# Recognizing a phenylalanine on a SOUL heme-binding protein

A helical phenylalanine lay at the heart of this site on the SOUL heme-binding protein from Actinomycetes, flanked by leucines and loop tryptophans. A 68-residue minibinder faced it, mainly through its first helix. All structures and binding outcomes described here were computed, not measured.

Target sequence: MTEQQPYRVVARHPGFELRRYPAHLVAEVRAEGAFEQAALDAFGPLGAYVGGANRSRQAIAPGTGPETIALTAPFVQEEGDRPDHWLAWLVMPAGFTPDTLPEPADPRVHTRVVPEQLAAAVRFTGRWTAGAFDRRAIALGRAVTAVGLRPAGAVRYARFDRPWKPWFLRHNEVVLPIAE

Starting binder: DADEARLFQLAFDAMYAFLELVQDRTRENLDAFLAALDEADRESRDHPKVIAYVDEIARDYRERFGLQ

Backbone model:
């Protein structure tokens, strides 16, 4: 069972949930290109990181080697400050702290603490295409402003399932940070 | 374009399946990976950008799991 990013539902609105995400750790990579190519470019280094391209900080003895980090859900892709620029990340298992999270071996991979944040989220099923996510992001933005809430960051596209899961059963989300 | 986006998605599927196999070496994960890799390879033969990713995934598999 894949660990999922925790959150608390604050309110339910037409077309979305308002959620509070606790502070969490991510491993992130910047990528460029079309949505689907950027996801592939980012997932390579991130997959390597959780698969052992790191230096463990939990060693019983000094100098122990790589640590396998459990793959979690979701894999997140967020549009950057220019077209075709992306920030993508994996949420680290909740048991890690900044002091225990392994150091990345690949300089493209960075770890950081994401502070607690308010966000609107909508769940949908479907294929992992730019069009499918974009339609839901547009709908979410409209729903958010319709109830008087203000977006406070870039929209995030979240993939929760293994790729061999039939597309009509996949758990996908669009998540939009909300101003407090 | 739509076809290129589809081919990149197939390569992504294979890469994800490879990571799952690395995390948990089961018959099911191996079968899923090999099927995803085969599909990505077959569909991307004439697409230089995508096949390069597929070839890299195949190489990483051979290196990590030995020659078989």
């Amino acid at each position: 069972m894949t660990e999922q990013q925790p959150y608390r539902v604050v309110a339910r609105h037409p077309g979305f949930e308002l959620r509070r995400y606790p502070a969490h750790l991510v491993a992130e990579v910047r990528a460029e290109g079309a949505f689907e190519q950027a996801a592939l470019d980012a997932f390579g280094p991130l997959g390597a990181y959780v698969g052992g391209a790191n230096r463990s900080r939990q060693a019983i003895a000094p100098g122990t080697g790589p640590e396998t980090i459990a793959l979690t859900a979701p894999f997140v892709q967020e549009e950057g400050d220019r077209p075709d620029h992306w920030l993508a990340w994996l949420v680290m298992p909740a048991g890690f702290t900044p002091d225990t999270l392994p150091e990345p071996a690949d300089p493209r991979v960075h770890t950081r603490v994401v502070p607690e944040q308010l966000a609107a989220a909508v769940r949908f099923t479907g294929r992992w295409t730019a069009g499918a996510f974009d339609r839901r992001a547009i709908a979410l933005g409209r729903a958010v402003t319709a109830v008087g809430l203000r977006p406070a960051g870039a929209v995030r596209y979240a993939r929760f399932d293994r790729p061999w899961k039939p597309w009509f059963l996949r758990h996908n989300e669009v998540v939009l940070p909300i101003a407090e | 374009d739509a076809d290129e986006a589809r081919l990149f998605q197939l390569a992504f599927d294979a890469m994800y399946a490879f990571l799952e196999l690395v995390q948990d070496r089961t018959r099911e994960n191996l079968d899923a990976f090999l099927a995803a890799l085969d599909e990505a390879d077959r569909e991307s033969r004439d697409h230089p950008k995508v096949i390069a990713y597929v070839d890299e995934i195949a190489r990483d598999y051979r290196e990590r799991f030995g020659l078989q």

Each round edited the baseline, the best design so far. Edited residues always belong to the binder.

## Round 1: Ala11Tyr + Arg64Met

Ala11 in helix 1 touched target Leu40, while Arg64 in helix 3 hydrogen-bonded to the target's Gly51 backbone. Predicted binding was weaker after these edits, and no reliable pose emerged. Crowding by tyrosine or loss of the hydrogen bond could have been responsible.

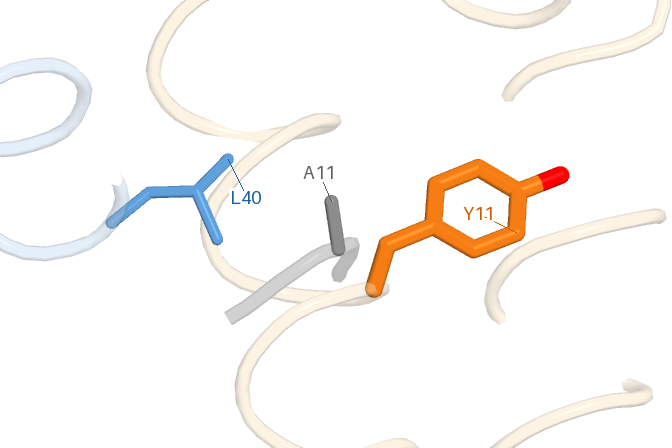
Ala11Tyr overlaid on the baseline pose beside target Leu40, with the old side chain gray, the new one orange and the target blue. Throughout, dashed lines are the polar contacts of just the one model drawn; the text follows the consensus of the predictions, so the two can differ.

## Round 2: Phe8Gln + Asn29Thr

Phe8 in helix 1 rested against target Glu36, Gln37 and Leu40, and Asn29 in helix 2 grazed target Arg162. The pair was predicted to be harmful. The binder could not be placed with confidence, perhaps because polar glutamine covered the target helix less well than a ring.

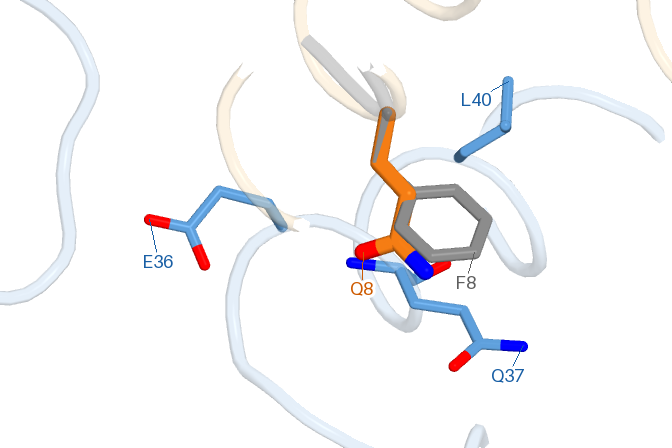
Phe8Gln overlaid on the baseline pose near target Glu36, Gln37 and Leu40.

## Round 3: Phe12Val + Glu20Met + Tyr53Glu

Phe12 nestled among target Ala39, Leu40, Phe75, Trp128 and the central Phe43. Farther along helix 1, Glu20 formed a salt bridge with target Arg162, while Tyr53 in helix 3 hydrogen-bonded to target Asp41. The modelled interaction got weaker, leaving no dependable pose. Ring packing and both polar links were removed together, so any might have mattered.

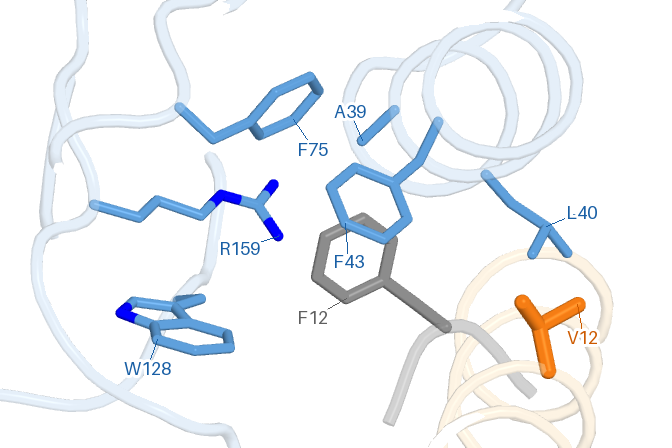
Phe12Val overlaid on the baseline pose among target Leu40, Phe43, Phe75 and Trp128.

## Round 4: Gln9Phe + Leu19Phe + Asn29Phe

In helix 1, Gln9 touched target Trp128, and Leu19 met target Phe43, Gly47, Val50 and Leu71. Asn29 only brushed target Arg162. This variant was predicted to bind more weakly. Its placement was uncertain, but a rigid ring at position 19 may have been too bulky.

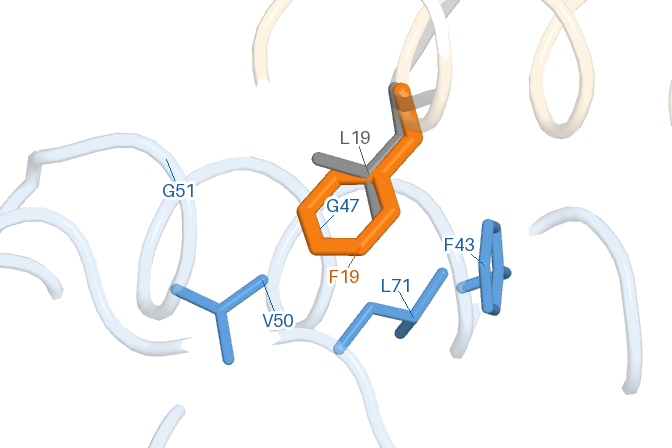
Leu19Phe overlaid on the baseline pose against target Phe43, Gly47, Val50 and Leu71.

## Round 5: Gln9Val + Gln23Phe

Gln9 lay against target Trp128, and Gln23, late in helix 1, hydrogen-bonded to the target's Ile69 backbone. Together the edits weakened predicted binding. No trustworthy structure showed why, though phenylalanine may have fitted poorly beside the target loop.

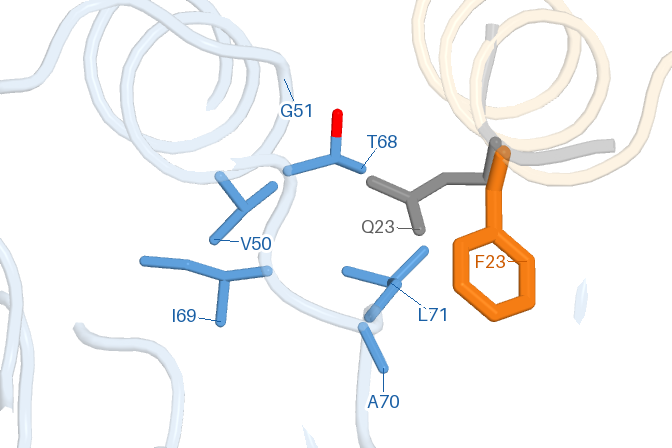
Gln23Phe overlaid on the baseline pose near target Val50, Thr68, Ile69 and Leu71.

## Round 6: Tyr16Trp + Leu19Gln + Glu20Gly

Tyr16, midway along helix 1, spanned target Phe43, Leu71, Arg162 and Pro163. Leu19 shared that hydrophobic patch, and Glu20 paired with target Arg162. The combination was predicted to be harmful and gave no clear pose. Plausible costs included an oversized ring, a buried amide and a glycine that removed the salt bridge while loosening the helix.

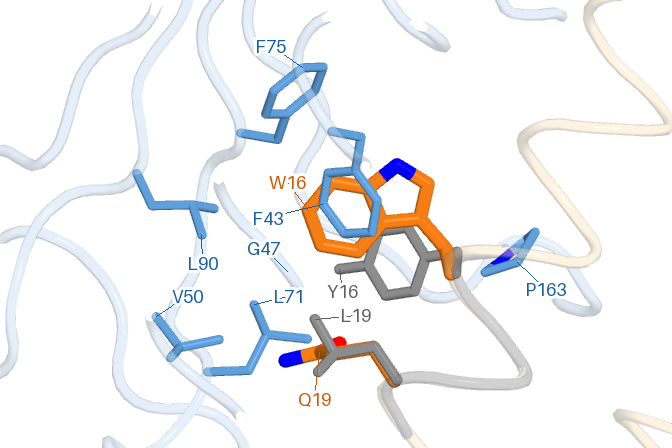
Tyr16Trp + Leu19Gln overlaid on the baseline pose near target Phe43, Val50, Leu71 and Pro163.

## Round 7: Phe12Lys + Tyr16Arg

Phe12 and Tyr16, a helical turn apart, both leaned on target Phe43. With these replacements, the modelled interaction got weaker. The binder had no settled position, probably because charged side chains suited this largely nonpolar surface less well than rings.

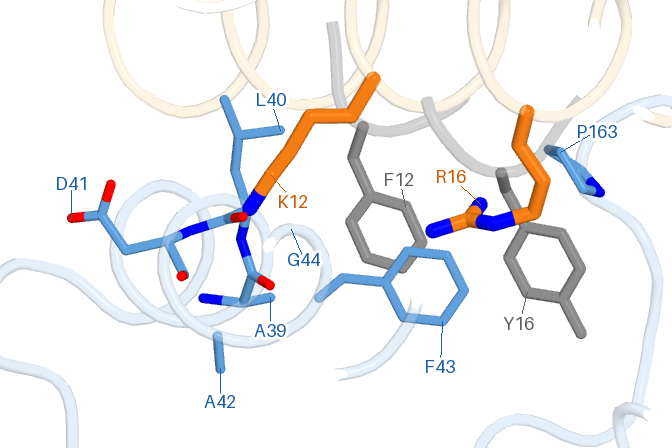
Phe12Lys + Tyr16Arg overlaid on the baseline pose near target Leu40, Phe43 and Pro163.

## Round 8: Met15Arg + Leu19Val + Ala32Arg

Met15 in helix 1 lay across target Leu40, Phe43 and Gly44, and Leu19 covered target Phe43, Gly47, Val50 and Leu71. Ala32 in helix 2 touched target Trp164. Predicted binding was far stronger, and all three edits entered the baseline.

Both arginines kept their predecessors' contacts, while Val19 gave up target Val50. Binder Tyr16 reached target Trp164 and binder Val22 reached target Gly51, although binder Gln9 left target Trp128. The smaller valine may have let the helix settle closer, with the arginines packing through their long stems, but no edit was tested alone.

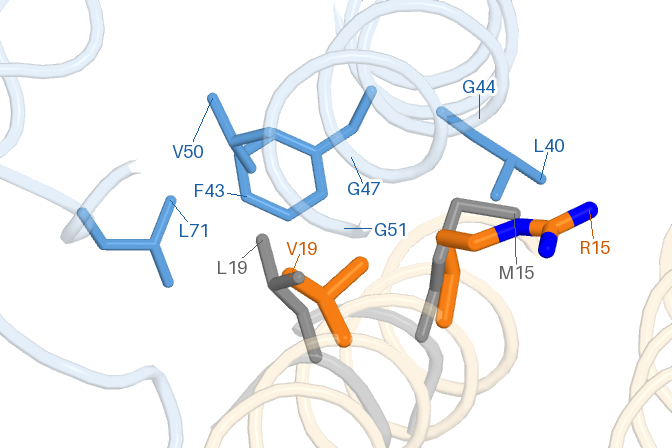
Leu19Val + Met15Arg beside target Leu40, Phe43, Gly44, Gly47 and Leu71.

## Round 9: Phe12Tyr + Gln23Asn

Phe12 occupied the target's aromatic pocket, and Gln23 now hydrogen-bonded to the backbone of target Val50 and Ile69. These edits were predicted to be very harmful, and no credible pose remained. The pocket may not have accepted a hydroxyl, or the shorter asparagine may have fallen short of the backbone.

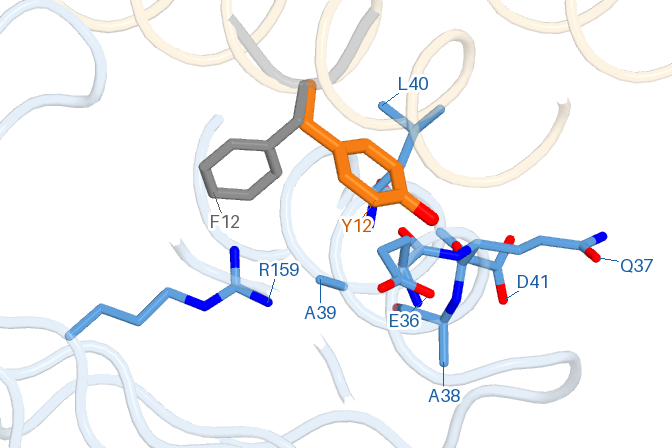
Phe12Tyr overlaid on the baseline pose near target Ala39, Leu40 and Arg159.

## Round 10: Tyr16Ile + Arg32Leu

Tyr16 bridged target Phe43, Leu71 and the loop from Arg162 to Trp164, where binder Arg32 also met the tryptophan. The modelled interaction got much weaker. Leu32 still touched target Trp164, but Ile16 lost target Leu71, Arg162 and Trp164 while gaining Trp128. Binder Gln23 also lost its bond to target Val50. Isoleucine probably lacked the reach of the tyrosine ring.

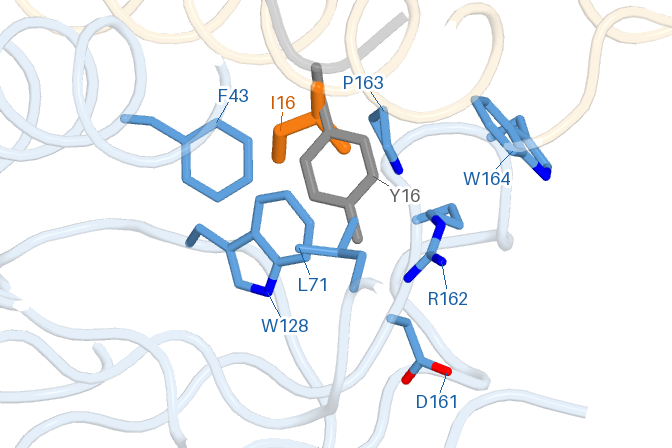
Tyr16Ile among target Phe43, Leu71, Trp128, Arg162, Pro163 and Trp164.

## Round 11: Phe8Arg + Ala11Val + Tyr53Gln

Phe8, Ala11 and Tyr53 surrounded target Leu40, with Tyr53 also bonding to target Asp41. The variant was predicted to bind far more weakly. Arg8 formed a salt bridge with that aspartate, but Val11 and Gln53 made no lasting contact, and binder Phe12 slipped from target Ala39 and Phe75. The new charge pair apparently could not offset the disturbed packing.

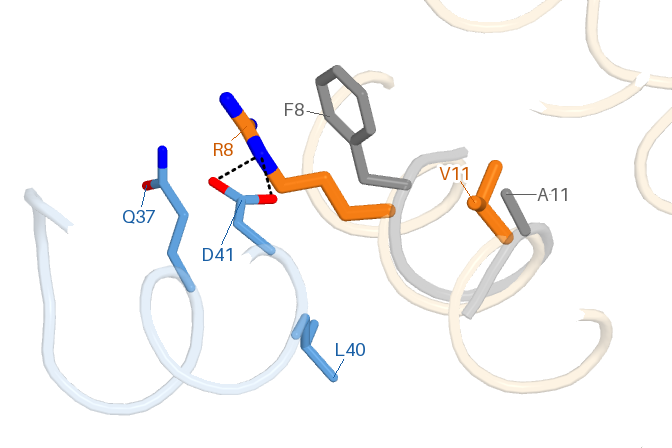
Phe8Arg + Ala11Val near target Gln37, Leu40 and Asp41, with the baseline binder overlaid on the new pose.

## Round 12: Ala11Ser + Phe12Ile + Glu20Leu

Ala11 touched target Leu40, Phe12 filled the aromatic pocket, and Glu20 met target Arg162 and Trp164. Much weaker predicted binding followed, without a reliable arrangement. As in round 3, losing the ring and the salt bridge was a likely cause, though their shares could not be separated.

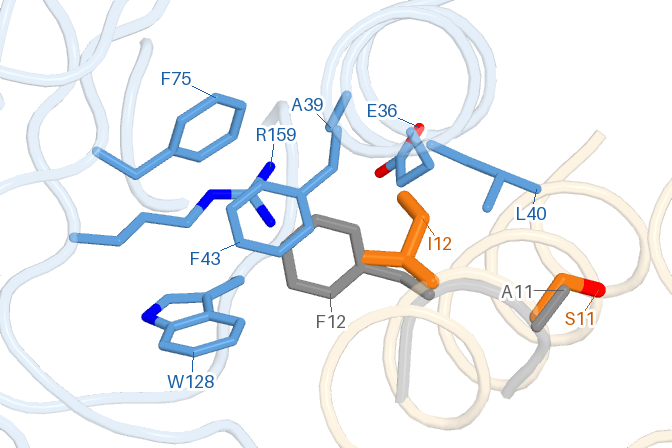
Phe12Ile + Ala11Ser overlaid on the baseline pose near target Leu40, Phe43, Phe75 and Trp128.

## Round 13: Phe8Leu + Arg15Glu + Gln23Thr

Phe8 covered target Glu36, Gln37 and Leu40, Arg15 crossed target Leu40, Phe43 and Gly44, and Gln23 bonded to the target backbone. The set was predicted to be strongly harmful, and its pose was unresolved. Glu15 may have been repelled by target Asp41, although either accompanying edit could have contributed.

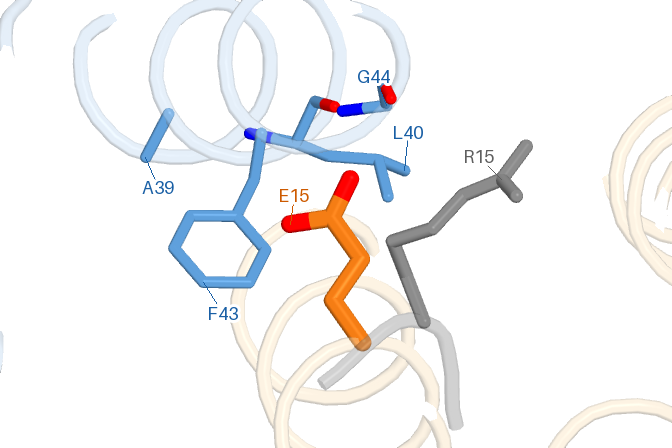
Arg15Glu overlaid on the baseline pose beside target Ala39, Leu40, Phe43 and Gly44.

## Round 14: Phe8Ser + Arg64Thr

Phe8 lay over target Glu36, Gln37 and Leu40, while Arg64 reached the target's Gly51 backbone. Predicted binding became far weaker. Ser8 retained target Glu36 and Gln37, but neither it nor binder Arg15 held target Leu40, and Thr64 made no persistent contact. Uncovering the leucine and losing the hydrogen bond were both plausible costs.

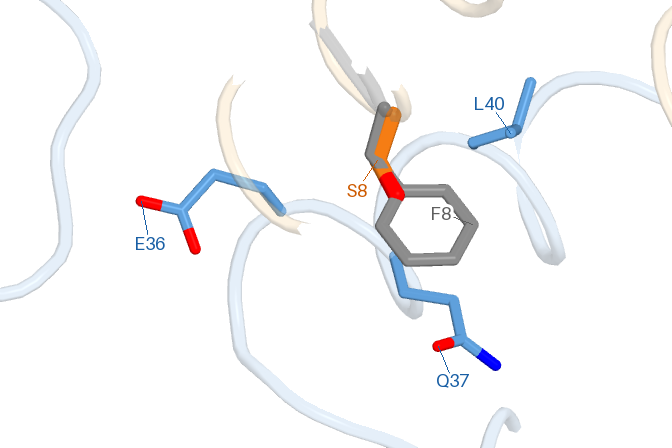
Phe8Ser beside target Glu36, Gln37 and Leu40.

## Round 15: Asp3Arg + Gln23Leu

Asp3, early in helix 1, had no stable contact with the target, whereas Gln23 bonded to the backbone of target Val50 and Ile69. The variant was predicted to bind more tightly and became the baseline.

Arg3 likewise made no regular contact, but Leu23 settled against target Val50, Thr68 and Leu71. Hydrophobic packing may have outweighed hydrogen bonds that had to compete with water. Arg3 could also have helped by reducing the binder's negative charge.

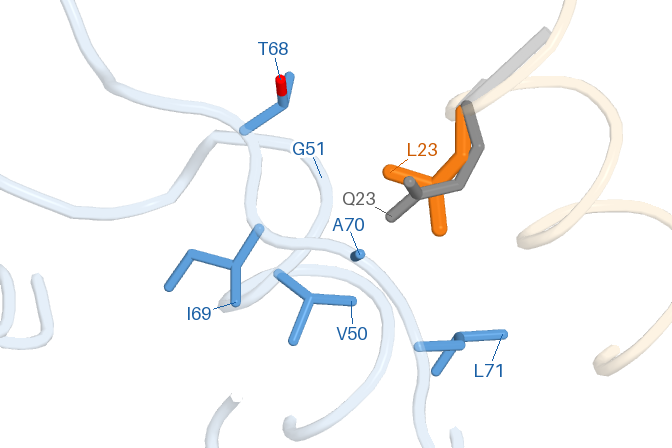
Gln23Leu among target Val50, Thr68, Ile69 and Leu71.

## The resulting design

The round 15 design was the best overall, with far stronger predicted binding than the start. It carried Asp3Arg + Met15Arg + Leu19Val + Gln23Leu + Ala32Arg.

Final binder: DAREARLFQLAFDARYAFVELVLDRTRENLDRFLAALDEADRESRDHPKVIAYVDEIARDYRERFGLQ

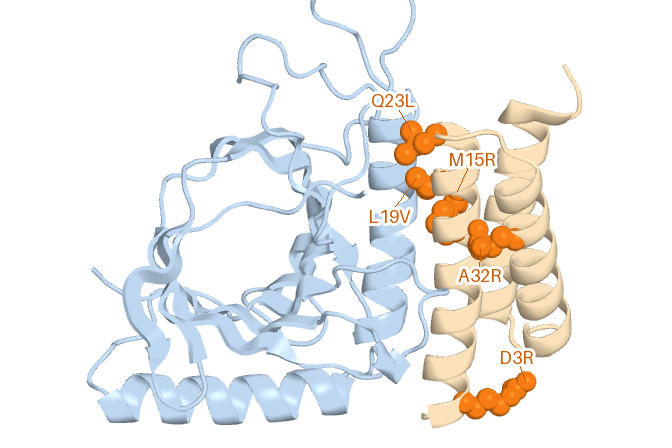
The final complex, with the target pale blue, the binder pale orange and side chains that differ from the start as orange spheres.

## What this target wants from a binder

The predictions favored an aromatic stripe along binder helix 1: Phe8 over target Leu40, Phe12 among target Phe43, Phe75 and Trp128, and Tyr16 between target Leu71 and the Trp164 loop. Beyond it they favored aliphatic side chains, with compact Val19 opposite target Gly47 and Leu23 beside target Val50. The best models also kept a small Ala11 and laid Arg15 and Arg32 against target Phe43 and Trp164. Binder Glu20, Tyr53 and Arg64 supplied polar links to target Arg162, Asp41 and the Gly51 backbone, respectively.

The predictions disfavored variants that replaced the stripe's rings, even with similar ones, removed those polar links, enlarged position 11, made position 15 acidic or put phenylalanine at 19 or 23. Because every round combined edits, these preferences were firmer for the combinations than for any single residue.